The target was bacterial ferritin: MLKAPMIEKLNEQMNLELYSSLLYQQMSAWCSFNSFEGAAAFLRRHAQEEMTHMQRLFDYLTDTGSLPRINTVQSPVAEYASLDELFRVTYEHEQLITSKIK

The starting binder was a nanobody, numbered sequentially along its chain: EVQLVESGGGVVQPGGSLRLSCAASGFISEFVIMYWYRQAAGIERELIASILGDEPLYYVDSVKGRFTISRDNSENTMYLQMNSLRAEDTGLYYCAKLKPSSGFFLSPNPDDNRVWGQGTLVTVSS

A model of the two together, with the target as the first chain:
């Protein structure tokens, strides 16, 4: 049986993984639109990985008797000035997520 | 700041092969783009290939099918396998990575947004 602070932390992590998945999916669209096919493939793969992580947390909460709660999801930024800018944003996002999980 | 050191340059005959290495002094995230550039005498430095994690992103047309960029994430090392070398491939080869910046400032000059190695010389001569 999970305690309430743990349920809240896992649910927060689940929502972070969901946002990350959507962010990388949106970025992959920008990359494809601009003919950066290798970057698009990389980002699509990572979007799927984040969704898998989100689903694991969703299933764990459900299997342990908790109701997962999907929060309001911010629209990811859809346009970037350059590939360099896009990957600076992805790097900063990964650093932010790592600090919040710990 | 992570430092980059190239190695593997040398003298080779046309049609030969070389493998360049770019060793990083520390960890580089797979989300950081890494690059190979080359510079022949008297001309501007040219981007020839780039990679993100283990995914190649770009090859300039003159090297497609002959050069292969790769990256070993566990060793903080990037490689450039150069096959079927030609005289026009002679030059100083640099590795680079995207420079992290606090905040959202990026210079409009791409060279200012790079951390550069010192270069390794490749000479293709008969």
């Amino acid at each position: 049986m999970l305690k309430a602070p743990m349920i809240e932390k896992l649910n927060e992590q689940m929502n972070l993984e969901l946002y990350s998945s959507l962010l990388y999916q949106q970025m992959s669209a920008w990359c494809s639109f601009n003919s950066f096919e290798g970057a698009a493939a990389f980002l699509r793969r990572h979007a799927q990985e984040e969704m898998t992580h989100m689903q694991r947390l969703f299933d764990y909460l459900t299997d342990t008797g908790s109701l997962p709660r999907i929060n309001t999801v911010q629209s990811p930024v859809a346009e970037y000035a350059s590939l360099d800018e896009l990957f600076r944003v992805t790097y900063e996002h990964e650093q932010l997520i790592t600090s919040k999980i710990k | 700041e992570v430092q980059l050191v190239e190695s593997g340059g040398g003298v080779v005959q046309p049609g030969g092969s070389l493998r360049l290495s770019c060793a990083a002094s520390g960890f580089i995230s797979e989300f950081v783009i890494m690059y190979w550039y080359r510079q022949a005498a008297g001309i501007e430095r040219e981007l020839i290939a780039s990679i993100l994690g283990d995914e190649p992103l770009y090859y300039v047309d003159s090297v497609k099918g002959r050069f292969t960029i790769s990256r070993d994430n566990s060793e903080n090392t990037m490689y450039l396998q150069m096959n079927s070398l030609r005289a026009e491939d002679t030059g100083l080869y640099y590795c680079a990575k995207l420079k992290p910046s606090s905040g959202f400032f990026l210079s409009p000059n791409p060279d200012d947004n790079r951390v550069w190695g010192q270069g390794t010389l490749v000479t293709v001569s008969s």

All structures, and all gains, losses and neutral effects described here, were computed rather than measured.

The variant combining Glu30 to Val and Tyr35 to Lys, both in the binder's CDR1, gave a loss in predicted affinity. Neither it nor the starting design could be placed reliably on the target, so contacts offered no explanation. The starting design remained the template, the best design so far.

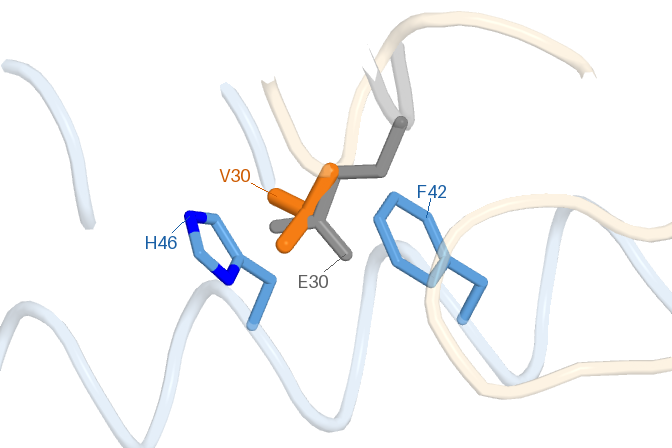
Glu30 to Val near target Phe42 and His46, with the old side chain gray, the new one orange and target residues blue. Only one of the repeated predictions is pictured each time, with dashes for its possible hydrogen bonds; the discussion ignores those that don't recur across predictions.

According to the prediction, Pro56 to Val in CDR2 made the binder better at holding the target. A defined binding arrangement emerged, although Val56 only grazed target Gly38. Removing proline's backbone constraint may have mattered more than that contact. This variant became the template.

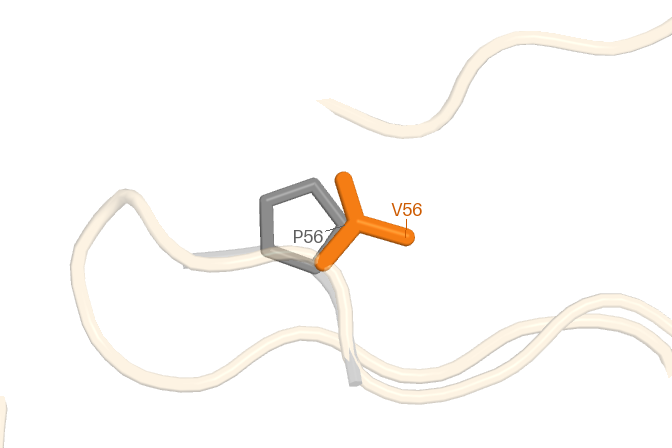
Pro56 to Val, with no target residue near enough to be drawn.

Glu55 to Asp in CDR2 was expected to weaken binding. Glu55 had rested against target Phe42 and formed a salt bridge with target Arg45, whereas the variant had no reliable placement. The shorter acid may have lacked the necessary reach in this template, and Glu55 was retained.

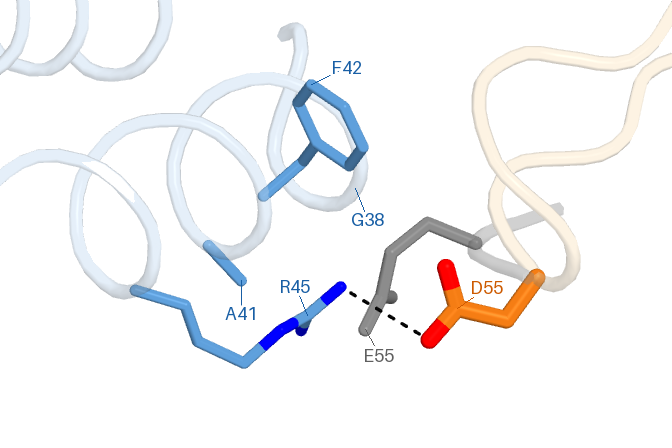
Glu55 to Asp beside target Gly38, Ala41, Phe42 and Arg45.

For Leu52 to Val in CDR2, modelled binding improved. Both side chains lay against target Phe42 and Phe87, so the contacts did not explain the gain, though compact valine may have fitted this aromatic surface more easily. The edit was carried forward.

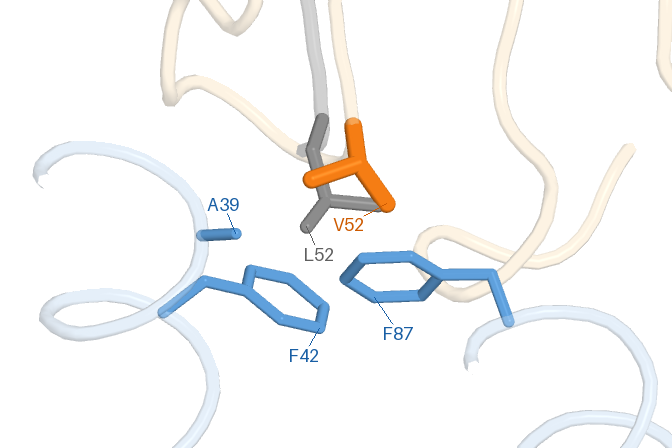
Leu52 to Val with target Ala39, Phe42 and Phe87.

Together, Glu55 to Asp in CDR2 and Phe104 to Gly in CDR3 helped predicted binding. In the current template, Glu55 touched target Gly38 and Phe42 but no longer paired with target Arg45. Asp55 kept those contacts and restored the salt bridge. Phe104 had only brushed target Glu85, while Gly104 made a backbone hydrogen bond to target Arg88, which lost its contact with binder Leu98. Neither edit could be credited alone, and both entered the template.

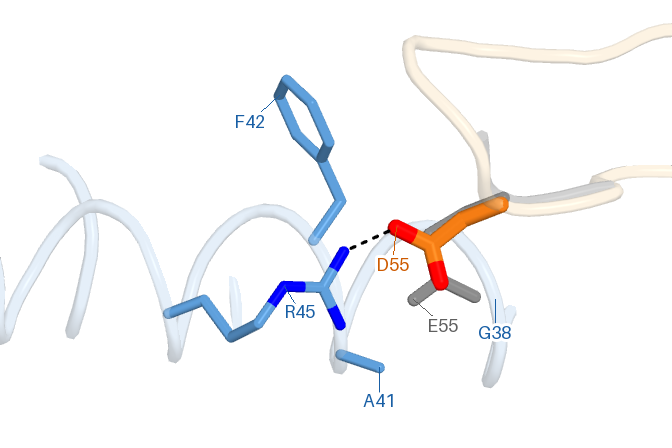
Glu55 to Asp with target Gly38, Ala41, Phe42 and Arg45.

The Gly104 to Tyr variant gave roughly the same predicted affinity as the template. The backbone hydrogen bond to target Arg88 gave way to a glancing contact, and binder Glu30 left target His46. That hydrogen bond therefore appeared dispensable here. Gly104 stayed.

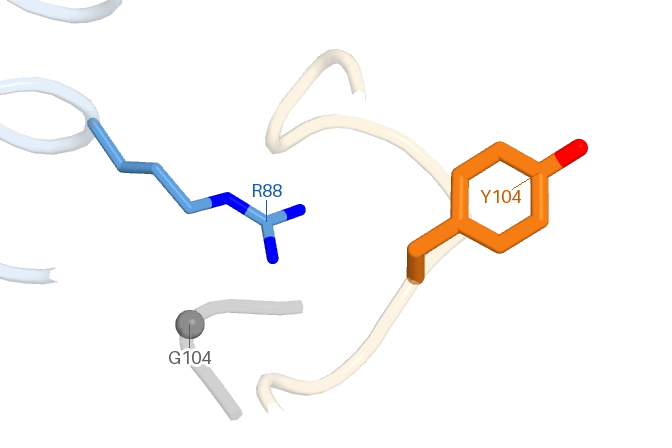
Gly104 to Tyr near target Arg88, with the old binder superimposed on the new pose.

In the prediction, Asp55 to Leu made the binder worse at holding the target. Leucine covered target Gly38, Ala39 and Phe42 but could not pair with target Arg45, which turned to binder Asp54. Binder Ser29 and Ile33 also gained contacts, but Val52, Leu57 and Leu98 lost their packing against target Phe42, Ala39 and Phe87, respectively. The rearrangement apparently cost more than it returned, and Asp55 was kept.

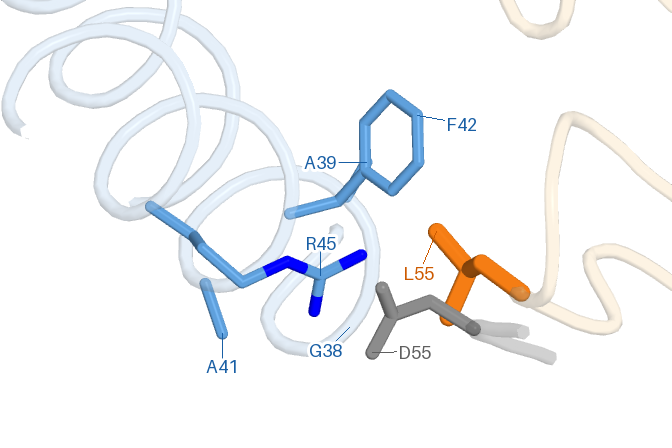
Asp55 to Leu among target Gly38, Ala39, Phe42 and Arg45.

Pro110 to Arg in CDR3 was expected to leave binding essentially unchanged. Proline had made no stable contact, and arginine only skimmed target Asp84, forming no salt bridge despite their opposite charges. The edit was not adopted.

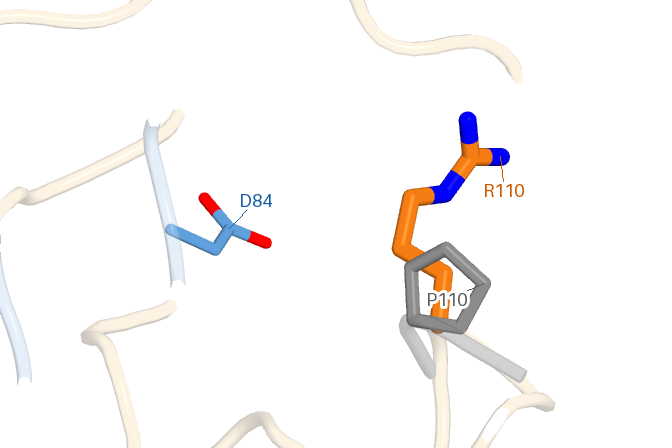
Pro110 to Arg near target Asp84.

With Arg114 to Pro in CDR3, computed binding worsened sharply. The salt bridge to target Asp84 disappeared, and proline offered no lasting contact in its place. Binder Ser101 also lost target Arg88, and binder Leu106 lost target Asp84. Both the missing charge and a stiffer backbone could have contributed. The template kept Arg114.

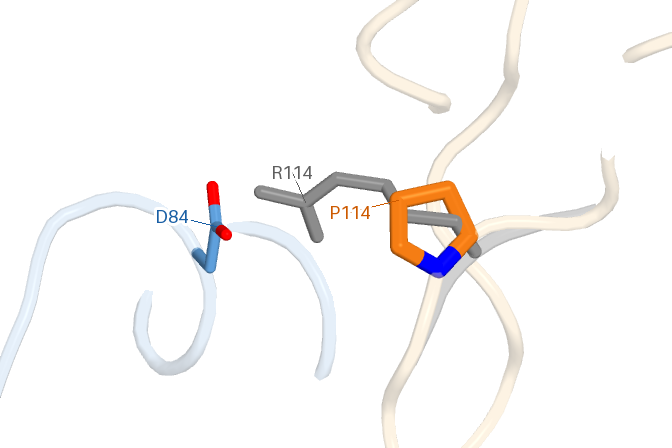
Arg114 to Pro with target Asp84.

The pairing of Ile33 to Val in CDR1 with Pro110 to Ser in CDR3 helped modelled binding. Valine preserved isoleucine's packing against target Phe87, and serine lightly touched target Asp84 where proline had made no stable contact. Binder Asn113 replaced binder Tyr35 as a hydrogen-bond partner of that aspartate, while binder Ser101 lost contact with target Arg88. The contributions of the two edits could not be separated, and both joined the template.

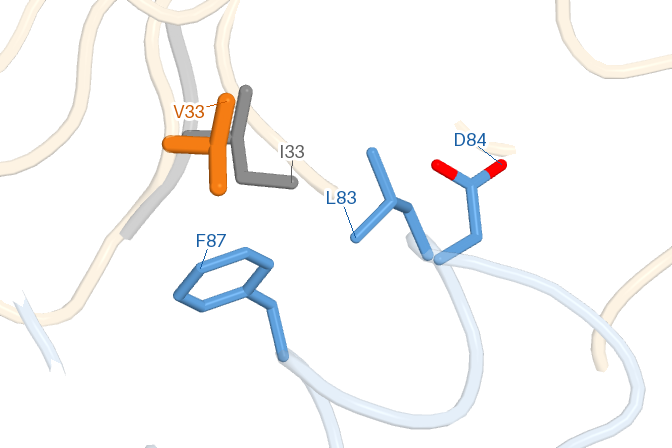
Ile33 to Val beside target Leu83, Asp84 and Phe87.

The Phe31 to Arg variant in CDR1 gave a large loss in predicted affinity. The phenyl ring had nestled among target Tyr24, Phe42, His46, Thr90, Tyr91 and Glu94, but with arginine the binder could not be positioned confidently. A flexible, charged side chain probably suited this largely aromatic pocket poorly. The edit was dropped.

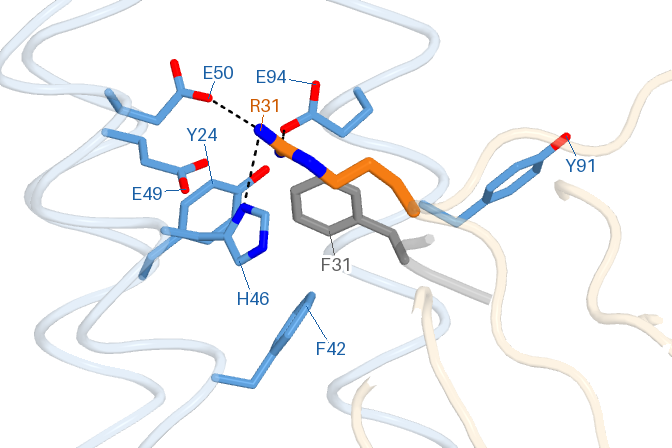
Phe31 to Arg among target residues including Tyr24, Phe42, His46, Tyr91 and Glu94.

According to the prediction, Leu106 to Tyr in CDR3 made the binder much worse at holding the target. Leucine had lain across target Asp84, Glu85 and Arg88, whereas tyrosine met only Arg88. Binder Ser101 and Gly104 also lost contacts, although Tyr35 and Leu98 gained some. The larger, rigid ring may have displaced the loop. Leu106 was retained.

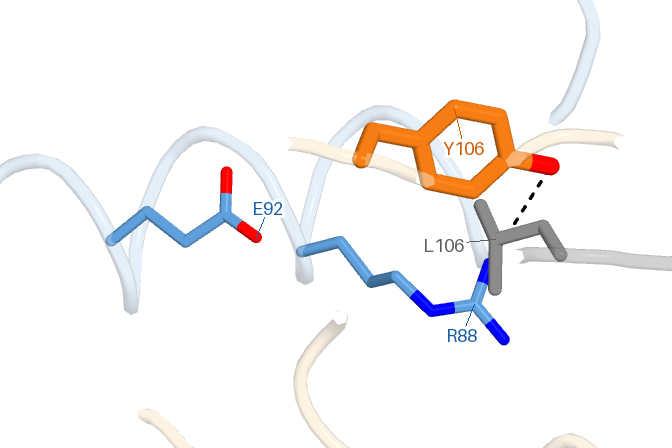
Leu106 to Tyr near target Arg88 and Glu92, with the old binder superimposed on the new pose.

Leu98 to Val combined with Lys99 to Glu, both in CDR3, was expected to weaken binding greatly. Leu98 had packed against target Asp84 and Phe87, and Lys99 had made a backbone hydrogen bond to target Arg88. Neither replacement held a stable contact. Binder Ser101 also separated from target Glu92, and new contacts from binder Glu30, Pro100 and Phe105 apparently did not compensate. Either the shortening or the charge reversal could have been responsible, and neither was kept.

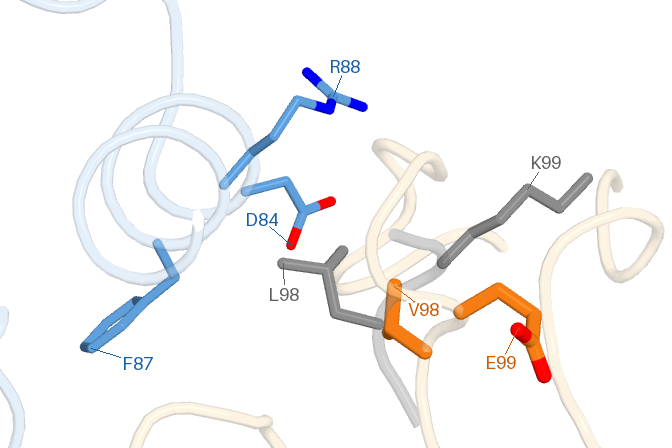
Leu98 to Val and Lys99 to Glu with target Asp84, Phe87 and Arg88.

For Val52 to Met in CDR2, modelled binding worsened markedly. Valine had sat against target Phe42 and Phe87, while the methionine variant had no dependable placement. Together with the earlier leucine result, this suggested limited room for a longer side chain. Val52 stayed.

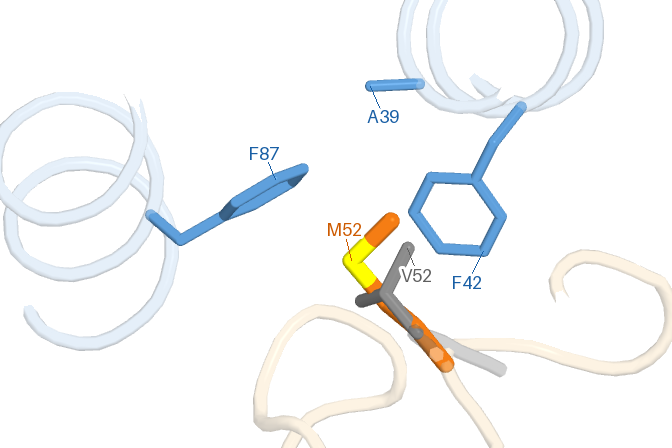
Val52 to Met beside target Ala39, Phe42 and Phe87.

The Phe31 to Leu edit hurt predicted binding. Leucine still reached target Phe42, His46, Thr90 and Glu94, but not Tyr24 or Tyr91. Elsewhere, binder Leu57 gained packing against target Phe87, and binder Ser101 lost its packing against target Glu92. Leucine seemed to fill the pocket only partly, consistent with a smaller penalty than arginine's. The template was unchanged.

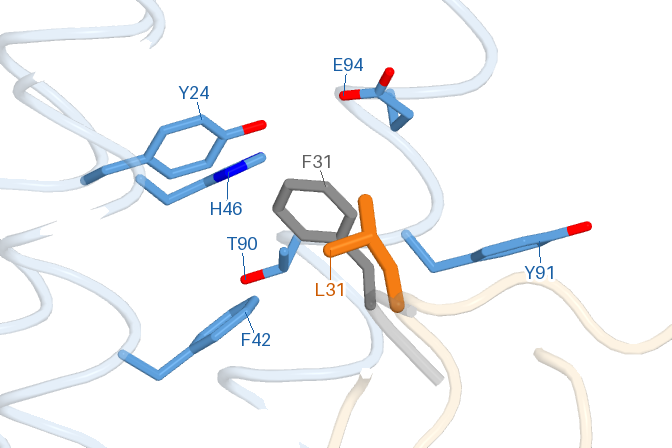
Phe31 to Leu among target Tyr24, Phe42, His46, Thr90, Tyr91 and Glu94.

The Phe31 to His variant gave a large loss in predicted affinity. Where phenylalanine had occupied the aromatic pocket, histidine left the binder without a reliable placement. A smaller, more polar ring appeared insufficient, suggesting that hydrophobicity mattered alongside shape. Phe31 was retained.

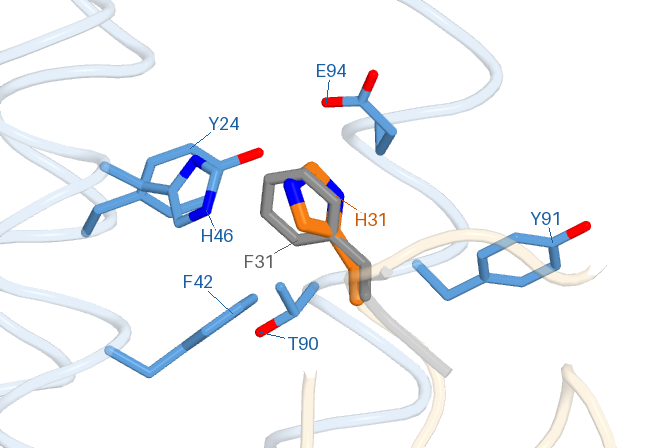
Phe31 to His among target Tyr24, Phe42, His46, Thr90, Tyr91 and Glu94, with the variant superimposed on the earlier design's pose.

In the prediction, Phe105 to Pro with Asn113 to Phe, both in CDR3, made the binder much worse at holding the target. Position 105 lost a marginal contact with target Arg88, and position 113 exchanged its hydrogen bond to target Asp84 for packing against that arginine. Binder Gly104 lost its backbone hydrogen bond, while Tyr35, Leu98 and Pro100 gained contacts. Lost polar pairing or an altered loop shape could have caused the decline, but the edits were not tested separately. Neither was adopted.

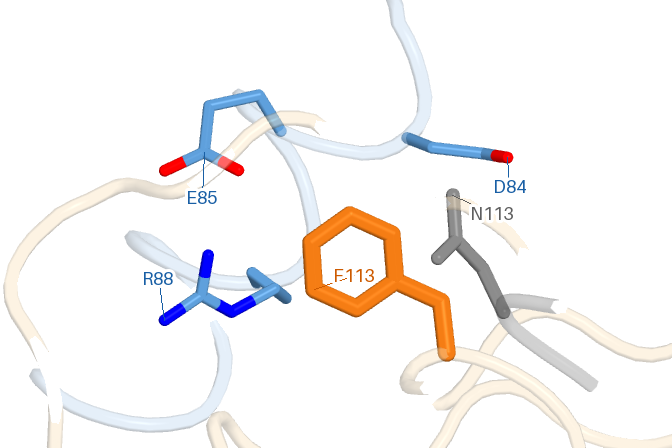
Asn113 to Phe near target Asp84, Glu85 and Arg88.

The best design overall carried Ile33 to Val, Leu52 to Val, Glu55 to Asp, Pro56 to Val, Phe104 to Gly and Pro110 to Ser. It had a confidently modelled interface and was predicted to bind far better than the starting design.

Its sequence was: EVQLVESGGGVVQPGGSLRLSCAASGFISEFVVMYWYRQAAGIERELIASIVGDDVLYYVDSVKGRFTISRDNSENTMYLQMNSLRAEDTGLYYCAKLKPSSGGFLSPNSDDNRVWGQGTLVTVSS

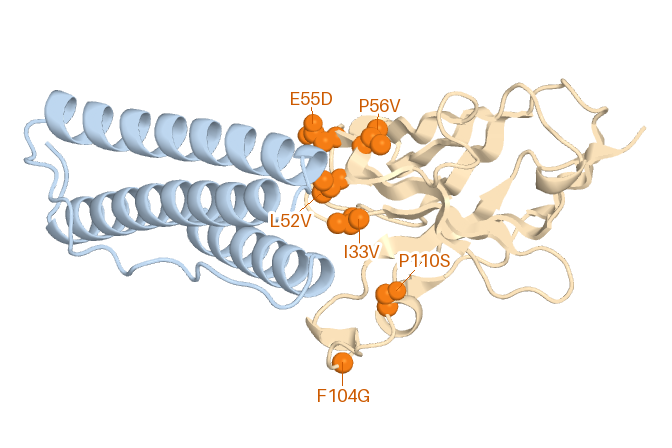
The whole final complex, with the target pale blue, the binder pale orange and side chains that differ from the start as orange spheres.

Overall, the predictions favored closely fitted hydrophobic side chains against the target's aromatic surface around Phe42, Phe87 and Tyr91. On the binder, this meant phenylalanine at 31, compact valine at 52, and the aliphatic Val33 and Leu98. Valine was also preferred to proline at 56, despite making little direct contact.

Around this core, the favored design supplied complementary polar groups. Binder Asp55 paired with target Arg45, although the preferred length of that acid appeared to depend on the rest of the binder. Binder Arg114 and Asn113 engaged target Asp84, and binder Ser101 hydrogen-bonded to target Glu92. Target Arg88 was held by backbone hydrogen bonds involving binder positions 99, 100 and 104, with Leu106 packed alongside. Binder positions 104 and 110 tolerated quite different side chains.

The predictions disfavored charged, polar or smaller residues at binder position 31, longer ones at 52, leucine at 55, tyrosine at 106 and proline at 114, as well as the paired edits tried at 30 and 35, at 98 and 99, and at 105 and 113.